Target, bacterial limonene-1,2-epoxide hydrolase: MQIPPATPVQVAERFFSHWNNNRIDEALSMLADDVLYDNVPFPDIVGRDAVGAFHRGFGVGTEFLLDWQVTHIAAAGNVVLNERIDIFRHRDGGAITLPVMGTITVENGQITLWRDYFDPADFDRQLAKVRGAAAG

Starting design, an 86-residue minibinder: SREERKRRRERRVKELKEELEKAKKDGLFDDEDDSKPGKRAERTIEGLLKYMERLVARGKDLIASFFEIMENGIEDEFEAAIARKQ

Here is the predicted structure of the unmutated complex.
């Protein structure tokens, strides 16, 4: 039995819901095998498995739980434009709160491009603070 | 210093590449085909190492968090691969 295809916006909303509910494997399953993951301040990461390794290496699901709040979302064809406030809740009680502007390209019900624009210096400062390390 | 941190990262990349080559020779990633966990882990580590090389080549300290994230991801993949062979 085939389920009707989700719209691009529905795909993106389900994707973030999985991250927000710590369903990491479910979120990763929505990515194409050869997905391009583009944190724009940095080089691209290619491949579903590499995206998984990246997020687990960051400590998603262990050191951090995610609360990525979509504030505005709209599709342009198969591209979903999405503004978020990304909260990374540290296990010791602090948080990173990061404004993000993103795009997600959906093809055949899977995410083929996941691109996020954000301030990397702000991310690094907040990360150092929540981990309790003086920057160094 | 920035130069000392760059050299340390270069050494770390070299160490991880040597670990990968040793693990490949030791059969840690041997599997039936490219779709199986062993070969997928091997490709994942290779991809993360290439990313780390690109970060080091940029020479910017503001990317240190991504370097550490990639390092952790590689270590997790090695640990998972070792566990699968137990």
């Amino acid at each position: 039995m085939q389920i009707p295809p989700a719209t691009p916006v529905q795909v993106a909303e389900r994707f973030f819901s999985h991250w927000n509910n710590n369903r990491i494997d479910e979120a990763l399953s929505m990515l194409a095998d050869d997905v391009l993951y583009d944190n724009v301040p940095f080089p691209d990461i290619v491949g579903r498995d590499a995206v998984g390794a990246f997020h687990r290496g960051f400590g998603v699901g262990t050191e951090f739980l995610l609360d990525w709040q979509v504030t505005h979302i709209a599709a342009a064809g198969n591209v979903v434009l999405n503004e978020r406030i990304d909260i990374f809740r540290h296990r010791d009680g602090g948080a990173i709160t990061l404004p993000v502007m993103g795009t997600i390209t959906v093809e055949n019900g899977q995410i083929t491009l996941w691109r996020d624009y954000f301030d990397p210096a702000d991310f690094d400062r907040q990360l150092a603070k929540v981990r309790g390390a003086a920057a160094g | 210093s920035r130069e000392e941190r760059k050299r340390r990262r270069e050494r770390r990349v070299k160490e991880l590449k040597e670990e990968l080559e040793k693990a490949k020779k030791d059969g840690l990633f041997d599997d039936e085909d490219d779709s199986k966990p062993g070969k997928r882990a091997e490709r994942t580590i290779e991809g993360l190492l290439k990313y780390m090389e690109r970060l080091v080549a940029r020479g910017k300290d503001l990317i240190a968090s991504f370097f550490e994230i990639m390092e952790n991801g590689i270590e997790d993949e090695f640990e998972a691969a070792i566990a699968r062979k137990q």

The site combines an exposed target loop, P41 to V46, with a helix bearing D49, F54 and G57 and a second helix bearing F123 and D124. It is largely hydrophobic, with acidic residues at its margins. The binder's second helix lies against the loop and D49, while its third helix meets the target's phenylalanines. All structures and effects on binding are computed, not measured. Each round is compared with the working design, the best variant up to that point.

Round 1 changes F to I at position 66, and the variant is predicted to underperform the starting design. The binder's F66, on the third helix, rests against target N39, F42, F54 and F123. With isoleucine the complex cannot be modelled reliably, so no new contacts are available to explain the decline. F66 stays.

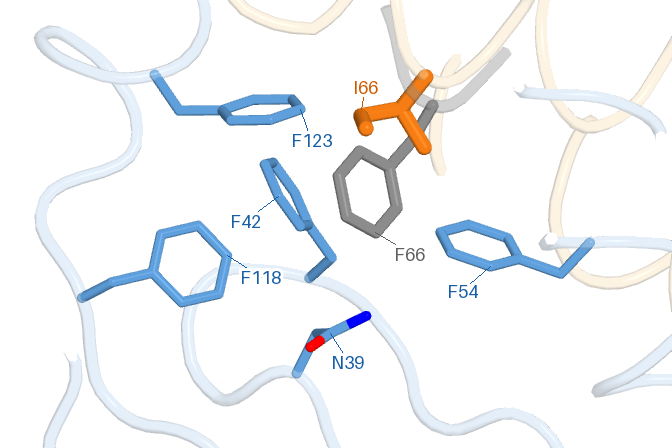
F to I at position 66, with the old side chain in gray, the new one in orange, and target N39, F42, F54, F118 and F123 in blue. These views use one predicted model apiece and draw its polar contacts as dashes; the discussion ignores those that don't recur across predictions.

Following I to S at position 63 in round 2, the complex shows improved predicted binding. This residue sits in the loop between the binder's second and third helices, where isoleucine contacts target F42. Serine preserves that contact and adds a hydrogen bond to target D124, so a small polar residue plausibly suits this boundary between aromatic and acidic surface. S63 enters the working design.

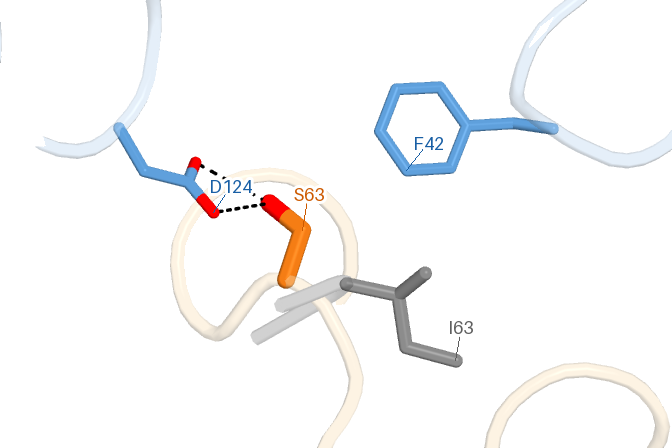
I to S at position 63, with target F42 and D124.

Under T to A at position 44 in round 3, the interface is expected to become much stronger. Threonine, on the second helix, only grazes target D49, A50 and A53, whereas alanine sits against D49. Binder R43 gains a salt bridge to target D49, and binder L48 and Y51 reach target F54 and F42, respectively. Hydrogen bonds to the target backbone at P43 and G57 are lost, as is a salt bridge from binder E68 to target R131. The smaller, helix-favoring alanine may let the helix seat more closely. A44 is kept.

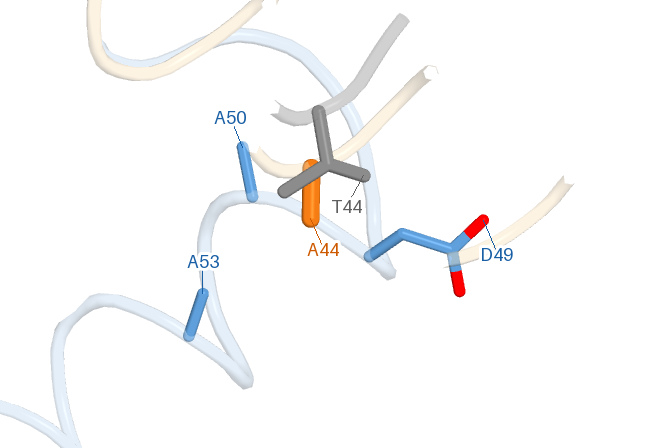
T to A at position 44, with target D49, A50 and A53.

In the round 4 variant, R to P at position 40, modelled binding is weaker than in the working design. Arginine lies against target D49 and forms a salt bridge with it, while proline hardly reaches it. Proline also lacks a backbone amide hydrogen, so disturbance of the second helix may add to the loss of contact. R40 stays.

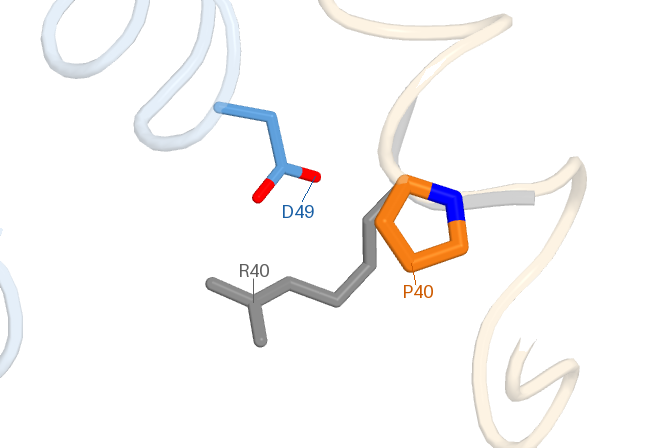
R to P at position 40, with target D49.

Round 5 combines R to Q at position 54 with K to N at position 60, and the pair raises the predicted affinity. On the second helix, glutamine contacts target P43 as arginine does. In the binder's loop, lysine only brushes target P41, but asparagine hydrogen bonds to its backbone and rests on target F42. These contacts point toward position 60, although neither mutation is tested alone. Both are carried forward.

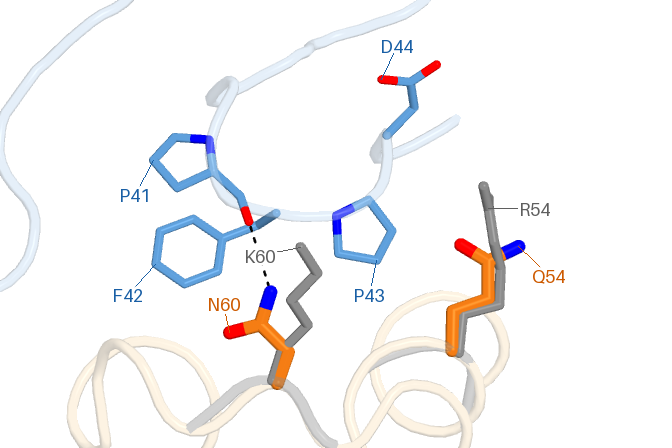
R to Q at position 54 and K to N at position 60, with target P41, F42, P43 and D44.

In round 6, M to A at position 70 appears to leave the modelled binder better at binding the target. Methionine extends from the third helix to target I45 and F54, whereas alanine scarcely meets F54. Binder L48 now contacts target I45, and binder R40 loses its salt bridge to target D49. One reading is that removing methionine relieves crowding and gives the leucine better access to the hydrophobic patch. A70 is kept.

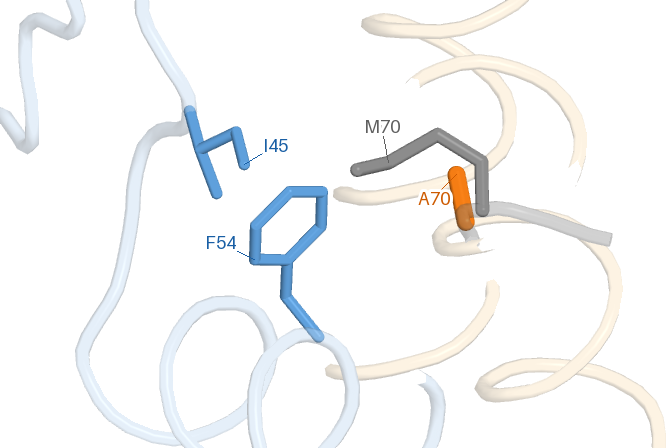
M to A at position 70, with target I45 and F54.

Round 7 changes F to L at position 66, and the variant roughly matches the working design in predicted binding. The phenylalanine at this stage touches target N39, F42, F54, F118 and F123, of which leucine retains only F42. The salt bridge from binder R40 to target D49 returns and may compensate, or the ring may contribute less than its contacts suggest. The mutation is not adopted.

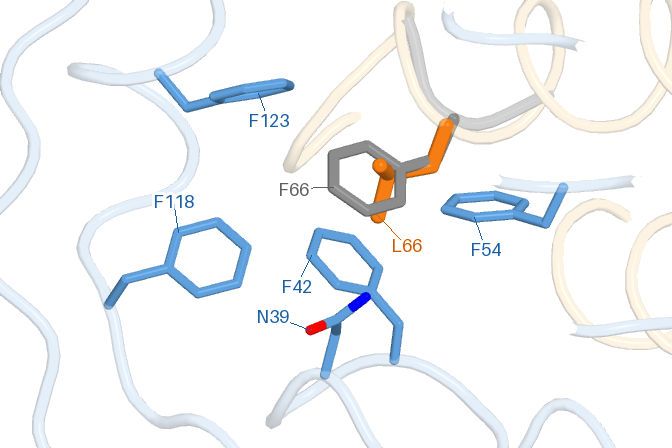
F to L at position 66, with target N39, F42, F54, F118 and F123.

Following L to E at position 55 in round 8, computed binding is essentially unchanged. Leucine, on the second helix, covers target F42 and P43, while glutamate keeps only P43, presumably through its methylene groups. New contacts from binder S65 to target F123 and from binder A70 to target F54 may offset the loss. L55 stays.

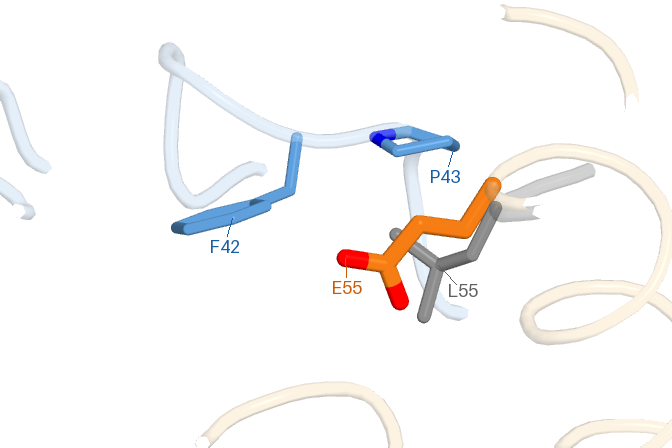
L to E at position 55, with target F42 and P43.

Under R to L at position 58 in round 9, the interface is predicted to become neither stronger nor weaker. Arginine, near the end of the second helix, leans on target P43, while leucine only skims P41, F42 and P43. Binder L62 picks up target A121, and binder R40 regains its salt bridge. Added hydrophobicity seems to offer little without close contact, and R58 is retained.

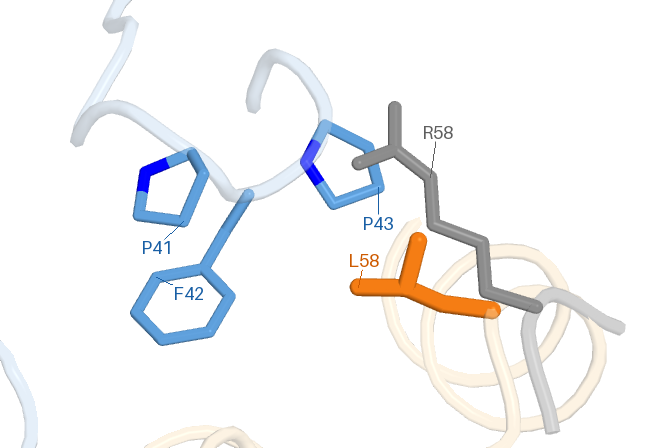
R to L at position 58, with target P41, F42 and P43.

In the round 10 variant, D to N at position 76, modelled binding is about as strong as in the working design. Both residues, on the third helix, make only marginal contact with target R56 and G57. The aspartate forms no salt bridge with that arginine, which probably explains why removing its charge matters little. D76 stays.

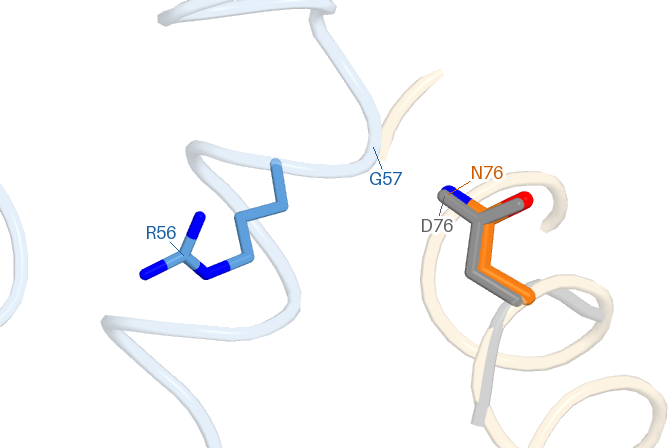
D to N at position 76, with target R56 and G57.

Round 11 combines L to W at position 48 with F to M at position 66, and the pair sharply lowers the predicted affinity. Leucine, on the second helix, fits among target I45, A50, A53 and F54, but tryptophan contacts only A50. Methionine keeps target F42 and F54 while giving up N39, F118 and F123. The binder shifts, so that its R40, R43 and A44 lose their contacts with target D49 and its loop gains contacts with target F123 and D124. The indole may be too bulky, though the pair does not separate the two effects. Neither mutation is kept.

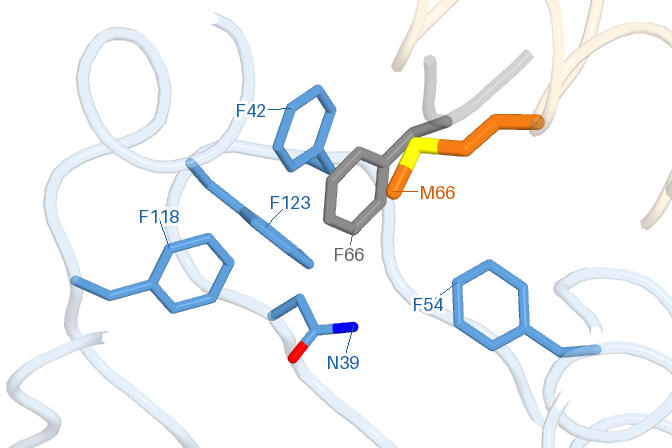
F to M at position 66, with target N39, F42, F54, F118 and F123.

In round 12, F to A at position 66 appears to leave the modelled binder no better or worse at binding. Of the ring's partners, alanine retains only target F42, while binder A70 closes on target F54. Since both leucine and alanine are tolerated, the ring seems dispensable in this background. The earlier decline with isoleucine may reflect its beta-branched shape, which is less suited to a helix, or the different sequence around it. F66 stays.

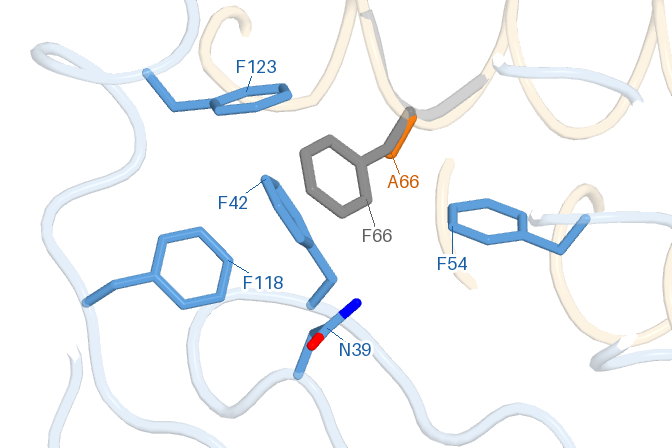
F to A at position 66, with target N39, F42, F54, F118 and F123.

Round 13 changes D to Y at position 76, and the variant is predicted to perform about as well as the working design. Tyrosine lies against target R56, which aspartate hardly reaches, and binder R40 again pairs with target D49. The added contacts bring no clear benefit, consistent with a peripheral position. The mutation is not adopted.

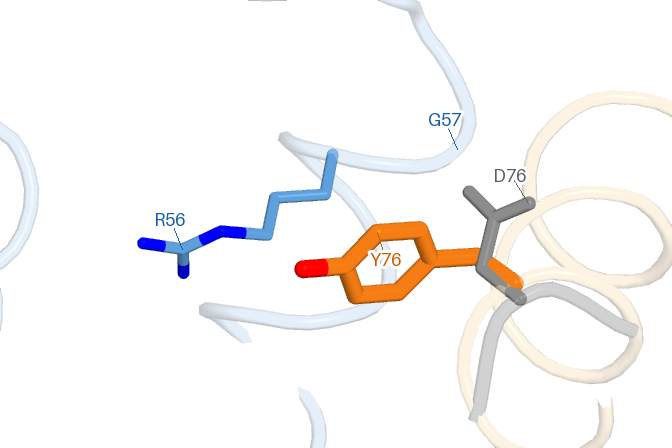
D to Y at position 76, with target R56 and G57.

Following R to K at position 58 in round 14, the complex shows much the same predicted binding. Both side chains rest on target P43. Lysine preserves the positive charge and a long aliphatic stem, so it likely presents a similar surface to the proline ring. R58 stays.

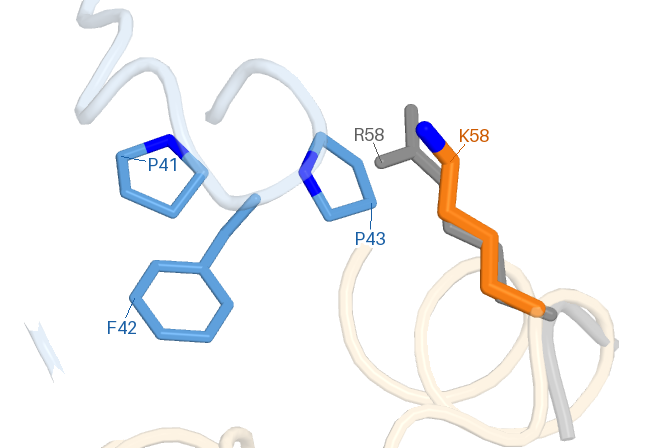
R to K at position 58, with target P41, F42 and P43.

Under L to F at position 48 in round 15, the interface is expected to become much weaker. Leucine bridges I45 on the target loop and A50, A53 and F54 on the adjoining helix. The phenylalanine variant yields no trustworthy arrangement, so its contacts are unknown. A space too tight for a rigid aromatic ring would fit both this result and the tryptophan-containing pair. L48 is retained.

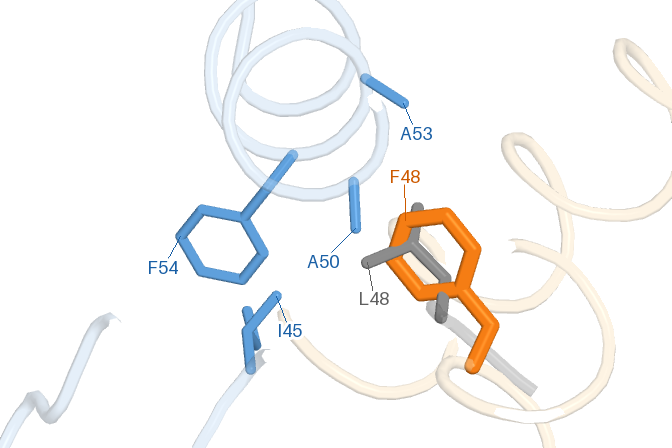
L to F at position 48, with target I45, A50, A53 and F54.

In the round 16 variant, Y to F at position 51, computed binding is about as strong as in the working design. Both rings, on the second helix, contact target P43 and I45. Phenylalanine trades target F54 for F42, while binder A70 takes up contact with F54. The hydroxyl therefore seems unnecessary in this background. Y51 stays.

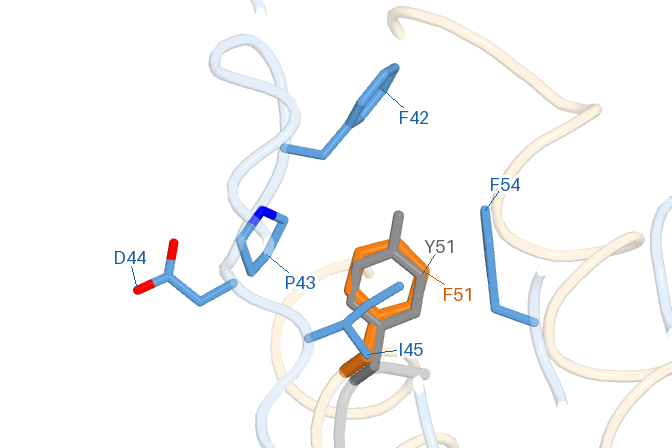
Y to F at position 51, with target F42, P43, D44, I45 and F54.

Round 17 combines A to G at position 23 with R to Q at position 58, and the pair leaves the predicted affinity about level. Position 23, on the first helix, makes no persistent target contact with either residue. Glutamine maintains the arginine's contact with target P43, and binder R40 recovers its salt bridge to target D49. As with leucine, a charge at position 58 appears optional. Neither mutation is kept.

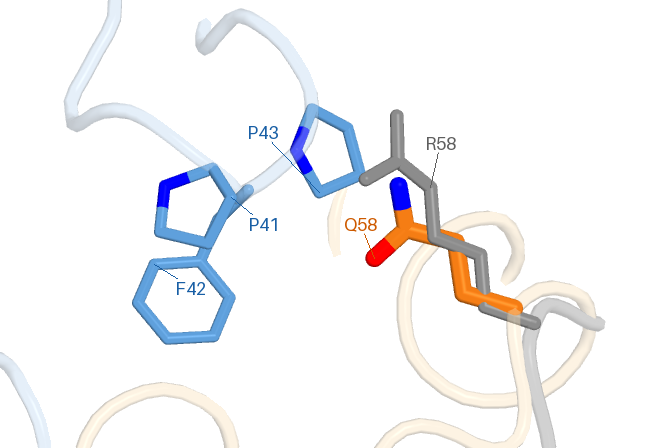
R to Q at position 58, with target P41, F42 and P43.

The best design overall is the round 6 variant, which carries A44, Q54, N60, S63 and A70. It is predicted to bind far better than the start, and its interface is modelled with confidence.

Final design: SREERKRRRERRVKELKEELEKAKKDGLFDDEDDSKPGKRAERAIEGLLKYMEQLVARGNDLSASFFEIAENGIEDEFEAAIARKQ

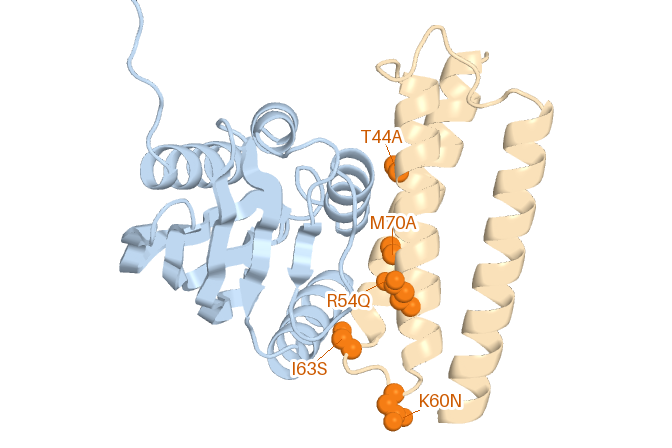
The final complex, with the target in pale blue, the binder in pale orange and the side chains that differ from the start as orange spheres.

The predictions favor a binder that covers this target's hydrophobic patch without crowding it. At the center, binder L48 fits against target I45, A50, A53 and F54, with alanine preferred over threonine at position 44 and over methionine at position 70. A ring at position 51, tyrosine or phenylalanine, covers target P43 and I45. Binder F66 and I69 meet the target's phenylalanines, although leucine or alanine serves about equally well at 66, and 69 is untested.

Around this center, the predictions favor polar partners for the target's charged residues. Binder R40 and R43 engage target D49, binder S63 and S65 hydrogen bond to target D124, and binder E77 pairs with target R56; of these, only R40 and S63 are probed by mutation. Binder Q54 and N60 are favored as a pair, while positions 55, 58 and 76 tolerate the alternatives tried. The changes to avoid are aromatic bulk at position 48 above all, proline at position 40 and, at least in the starting background, isoleucine at position 66.